Researcher: The target is serine O-acetyltransferase from Segatella copri.

Target sequence: MEVWGTYPMGGVKSCDLAYCKNIGKGFVLMHGFGTVFNSFIKIGNNCTVLHNVTIGAGKNGVPTIGNNVYIGAGAIIIGGITVGNNVSIGAGAIVVEDVPSNTTIVSQKARIILHS

Starting binder: SGFKDFAKMLLEKILRMVENASKEEKLQLLLQFRDVVYDVLGLSKKETIKIYRKVFKKMGVDFEEYEEDLFNQ

Modeller: All structures and binding outcomes here are computed predictions, not measurements.

Researcher: Binder V36, in helix 2, rests against target V96. What does V36→A do?

Modeller: It is predicted to bind much more tightly and becomes the best design so far. A36 only grazes target I94 and V96, and the binder shifts: its K13, I14 and M17 trade target N52, I94 and A110 for G34, I76 and G74. The smaller side chain may let the helices settle more comfortably.

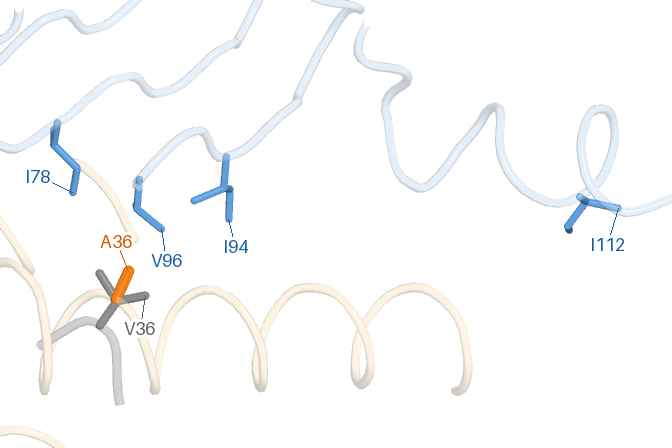
V36→A near target I94 and V96, with the old side chain gray, the new orange and target residues blue. Each close-up shows one of several predicted models, with close polar atoms joined by dashes; only those that persist from model to model count as bonds in the text.

Researcher: And F6→Y/M9→N/E25→D? In helix 1, F6 lies against target T54 and I78, and M9 brushes T54. E25, in helix 2, has no stable contact.

Modeller: Computed binding drops sharply. Y6 loses target I78, N9 disengages, D25 skims K109, and binder F3 leaves A57. Added polarity may suit this patch poorly, though no change is isolated.

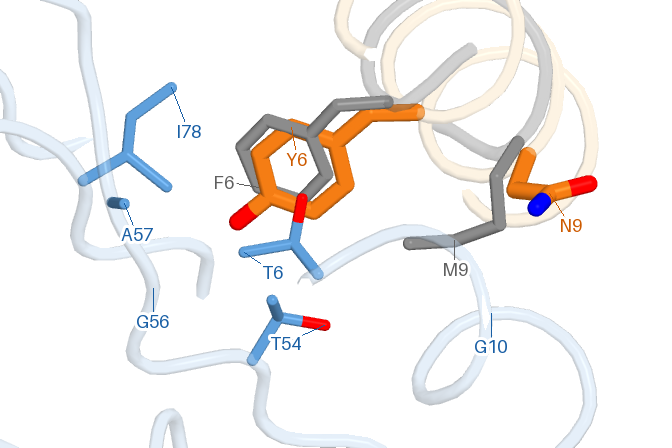
F6→Y/M9→N near target T54, A57 and I78.

Researcher: What about Q28→N/L29→Q/F33→L in helix 2? Q28 brushes target R111, while L29 and F33 lean on I94.

Modeller: This comes out ahead in the prediction and is carried forward. N28 nestles against target Q108 and K109, hydrogen-bonding to their backbones, and Q29 bonds to the G92 backbone. L33 only grazes I94, which binder Q32 leaves. The new bonds plausibly outweigh the lost packing.

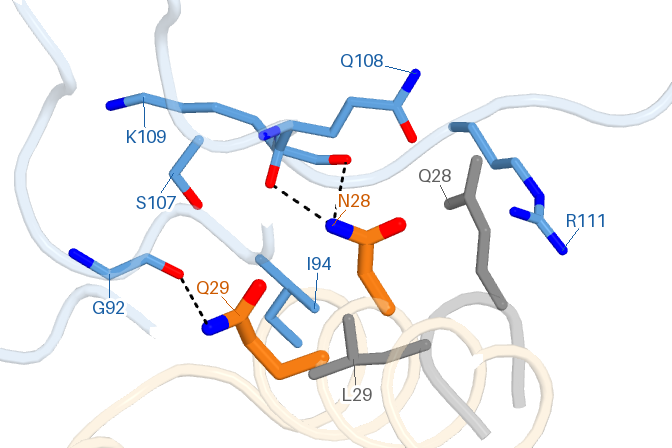
Q28→N/L29→Q near target G92, Q108 and K109.

Researcher: How does L10→V/K13→R/V40→L fare? In helix 1, L10 covers target T54 and I76, and K13 hydrogen-bonds to T54 and the G34 backbone. V40, in helix 2, meets target I78 and V96 and bonds backbone-to-backbone with K59.

Modeller: The modelled interaction gets much weaker. R13 and L40 keep those contacts and binder A36 gains target V96, but V10 loses T54 and binder Q29 loses its G92 bond. Similar chemistry in a different shape may spoil the fit.

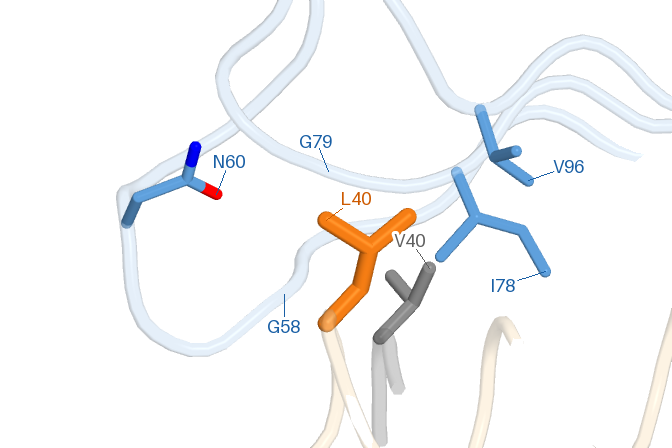
V40→L near target I78 and V96.

Researcher: Take G2→H/L10→S/I14→Y, all in helix 1. G2 has no lasting contact, L10 sits on target T54 and I76, and I14 also meets I76.

Modeller: It is predicted to impair binding severely, and the binder cannot be placed reliably. A small polar serine and a bulky tyrosine may cover hydrophobic target I76 badly.

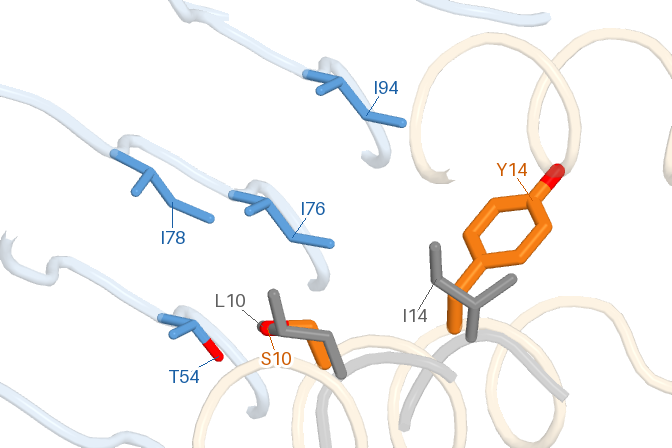
L10→S/I14→Y near target T54, I76 and I94.

Researcher: And G2→H/E24→I/L33→W? G2 is free of the target. In helix 2, E24 touches target A110 and L33 grazes I94.

Modeller: It falls far behind in the prediction. W33 presses on target I78 and I94, but H2 and I24 hold nothing, and binder N28 loses its bond to Q108. Tryptophan's bulk might displace the helix.

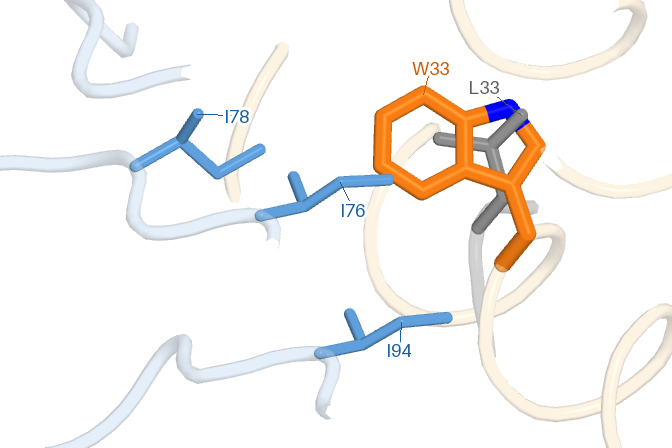
L33→W near target I76, I78 and I94.

Researcher: What does V40→Y do alone? The valine sits against target I78 and V96, its backbone bonded to K59.

Modeller: Predicted binding is far weaker, with no dependable placement. The large ring probably cannot fit while the two backbones stay close enough to bond.

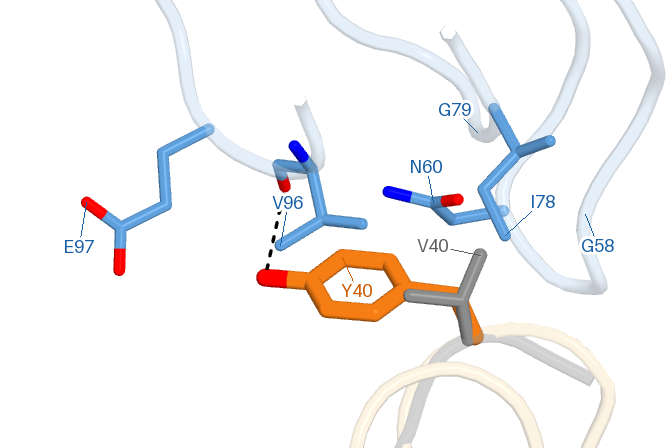
V40→Y near target I78, G79 and V96.

Researcher: And K13→Q, replacing the lysine bonded to target T54 and the G34 backbone?

Modeller: Computed binding is about the same, so lysine stays. Q13 keeps the bond to target T54, reaches the N52 and G74 backbones, and lies against I76. One set of polar contacts seems to substitute for another, without needing the charge.

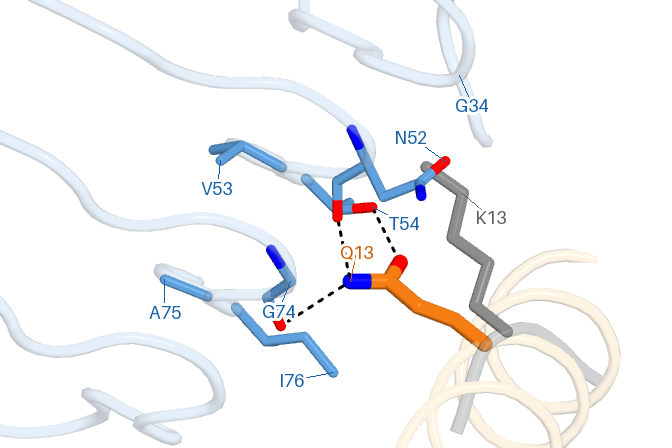
K13→Q near target N52, T54, G74 and I76.

Researcher: What of L10→F/K13→L/M17→F? L10 contacts target T54 and I76, K13 bonds to G34 and T54, and M17, further along helix 1, rests on G92.

Modeller: The modelled interaction weakens greatly, leaving the binder's position uncertain. Leucine cannot make lysine's side-chain hydrogen bonds, and two new rings may crowd the interface.

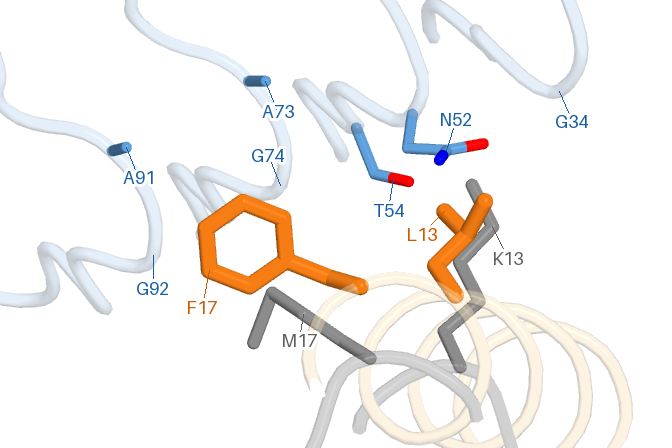
K13→L/M17→F near target G34, T54 and G92.

Researcher: Consider F6→L/N28→F/A36→G. F6 spans target T54, G56 and I78, N28 bonds to Q108 and K109, and A36 skims I78 and V96.

Modeller: Computed binding goes far down, and no trustworthy arrangement emerges. Losing the ring at 6, losing the amide at 28 and loosening the helix with glycine could each contribute.

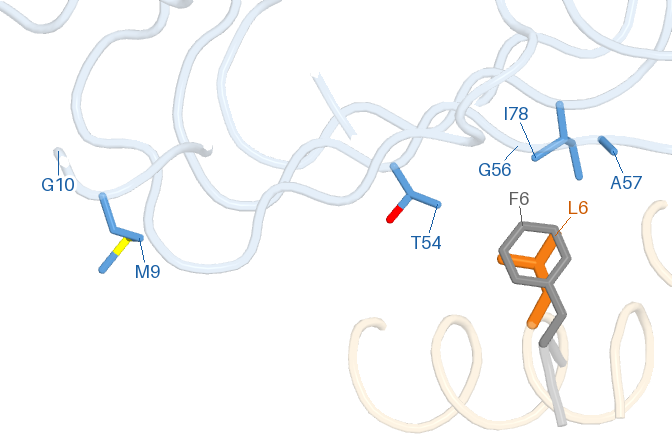
F6→L near target T54, G56 and I78.

Researcher: And F3→Y/L10→I/N28→L/L33→T? F3, in helix 1, lies along target G58 and K59. L10 meets T54 and I76, N28 bonds to Q108 and K109, and L33 brushes I94.

Modeller: This mutant is predicted to bind much more weakly, with too uncertain a position to read contacts. Removing N28's hydrogen-bonding group is one possible cause among several.

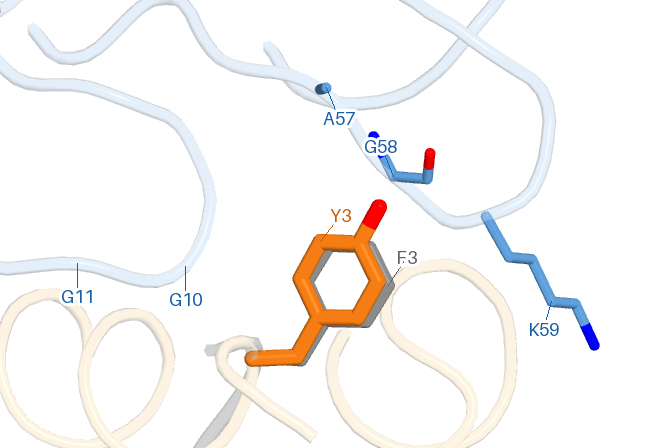
F3→Y near target A57, G58 and K59.

Researcher: D5, in helix 1, makes no consistent target contact. What does D5→G do?

Modeller: Predicted binding is essentially unchanged, and the change is not kept. G5 makes no contact either. Binder N28 loses its bond to target Q108, suggesting that this bond is dispensable.

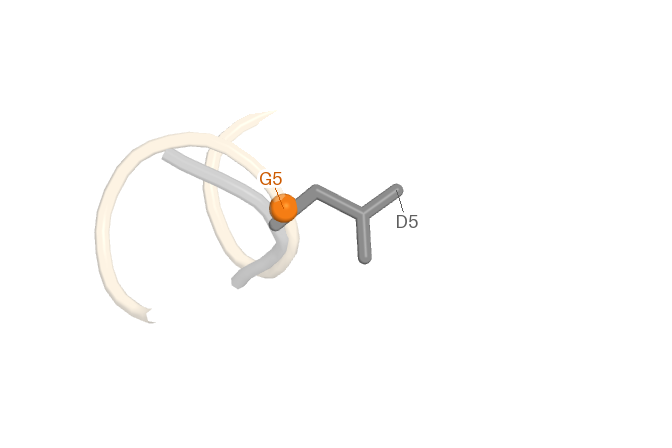
D5→G, with no target residue close enough to draw.

Researcher: How about F3→L/F6→W/L10→V/K13→D? F3 touches target G58 and K59, F6 and L10 together cover T54, G56, I76 and I78, and K13 bonds to G34 and T54.

Modeller: It comes out far behind in the prediction, without a reliable bound arrangement. Much of helix 1's contact face is reshaped, and aspartate probably suits the nearby backbone carbonyls poorly because it cannot donate hydrogen bonds.

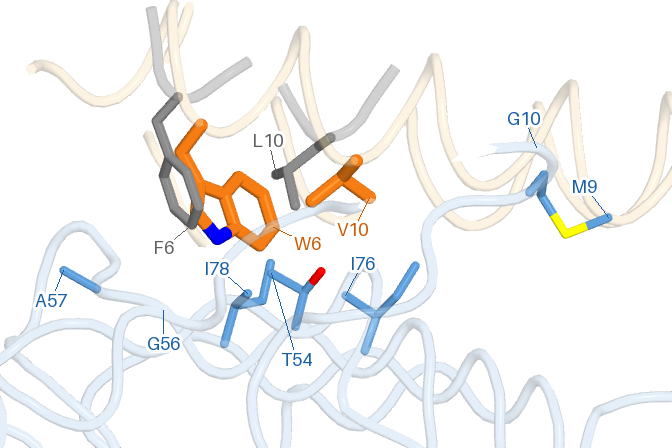
F6→W/L10→V near target T54, I76 and I78.

Researcher: And M17→Y/E24→I/N28→W? M17 touches target G92, E24 touches A110, and N28 bonds to Q108 and K109.

Modeller: A large loss of binding is predicted. Y17 stays on target G92, while I24 and W28 both lie against I112. That hydrophobic contact apparently fails to make up for what the polar residues provide.

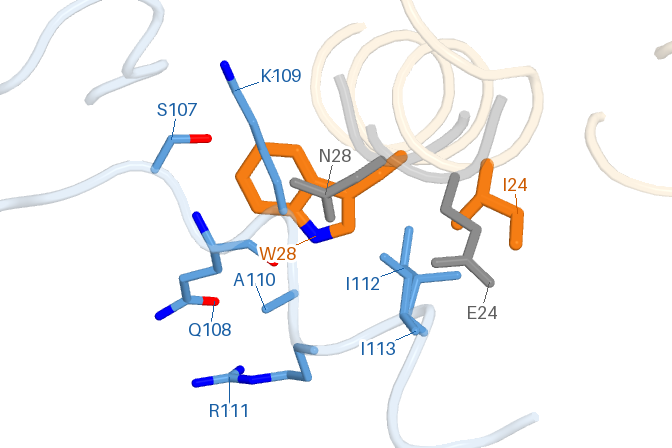
E24→I/N28→W near target Q108, K109 and I112.

Researcher: What happens with G2→K/F6→W/M17→V? G2 has no regular partner, F6 covers target T54, G56 and I78, and M17 meets G92.

Modeller: Computed binding falls steeply. W6 retains only target T54, and neither K2 nor V17 engages. Binder K13 gains a bond to target N52, while N28 loses Q108. Reduced packing at 6 and 17 is a likely cause.

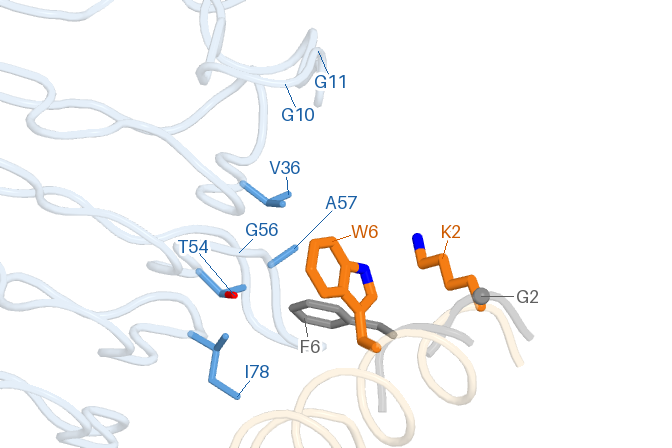
G2→K/F6→W near target T54, G56 and I78.

Researcher: And F3→H/M17→F/E24→R/A36→L? F3 rests on target G58 and K59, M17 on G92 and E24 on A110, while A36 grazes I78 and V96.

Modeller: These are predicted to impair binding greatly, and the binder finds no convincing position. Leucine may undo the benefit of a small residue at 36, though the other changes could matter too.

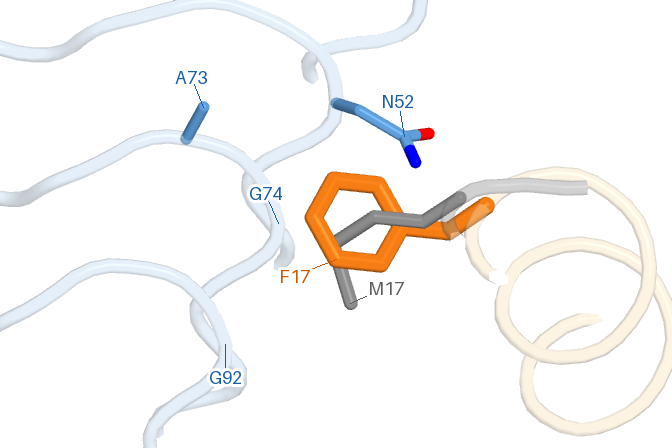
M17→F near target G74 and G92.

Researcher: What about K13→Q/I14→V/D39→N/I51→V? K13 bonds to target G34 and T54, and I14 touches I76. D39, in helix 2, brushes target K59, and I51, in helix 3, has no stable contact.

Modeller: The modelled interaction gets stronger, making this the best design so far. Q13 bonds to target T54 and the N52, G74 and A75 backbones, and rests on I76. V14 skims I76 and I94, N39 still brushes K59, and V51 stays clear. Binder M17 gains target A91, while N28 loses its Q108 bond. Since K13→Q alone makes little difference, the gain presumably needs at least one companion change.

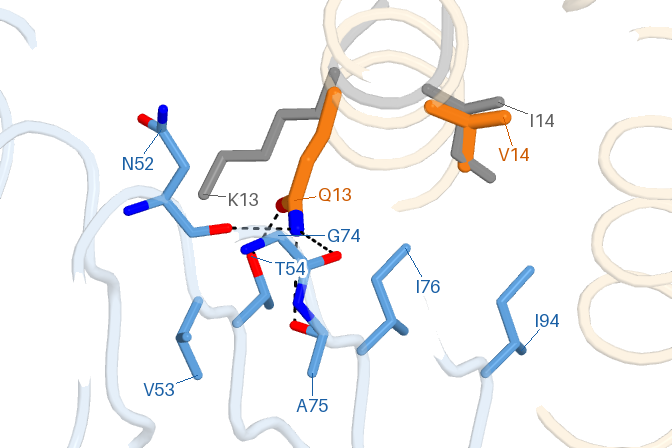
K13→Q/I14→V near target N52, T54, G74, A75 and I76.

Researcher: And Y66→F, in helix 4, where the tyrosine has no lasting target contact?

Modeller: The prediction comes out level, so tyrosine stays. F66 also misses the target, which probably explains why the hydroxyl matters little.

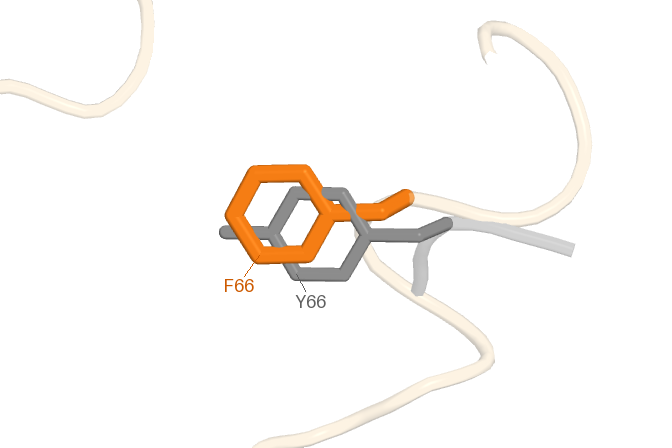
Y66→F, with no target residue near enough to show.

Researcher: Which design is best overall?

Modeller: The one combining V36→A, Q28→N/L29→Q/F33→L and K13→Q/I14→V/D39→N/I51→V. It is predicted to bind far more tightly than the starting binder, with a confidently modelled interface.

Its sequence: SGFKDFAKMLLEQVLRMVENASKEEKLNQLLQLRDAVYNVLGLSKKETIKVYRKVFKKMGVDFEEYEEDLFNQ

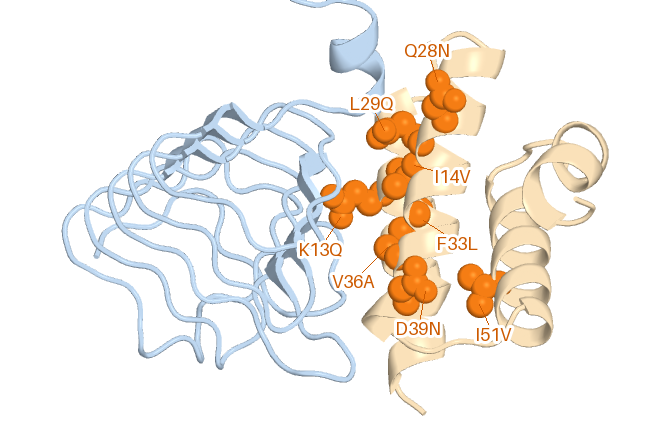
The final complex, with the target pale blue, the binder pale orange and side chains that differ from the start as orange spheres.

Researcher: What does this target want from a binder?

Modeller: The predictions favor a hydrophobic face on helix 1: F3 on target G58 and K59, then F6, M9 and L10 across target T54, G56, I76 and I78, and M17 on target A91 and G92. Within that face, position 13 suits a hydrogen-bond donor, glutamine or lysine, reaching target T54 and nearby backbone.

On helix 2, they favor little alanine at 36 and compact valine at 40, which meets target I78 and V96 while its backbone bonds to K59. Amides at 28 and 29 do well alongside L33, although of these only Q29, bonded to target G92, remains a main contact.

They disfavor tyrosine at 40 most clearly. Replacing F3, F6 or L10, removing the donor at 13, and putting aromatics at 17 or 28 also look worth avoiding, but that evidence comes only from combined changes.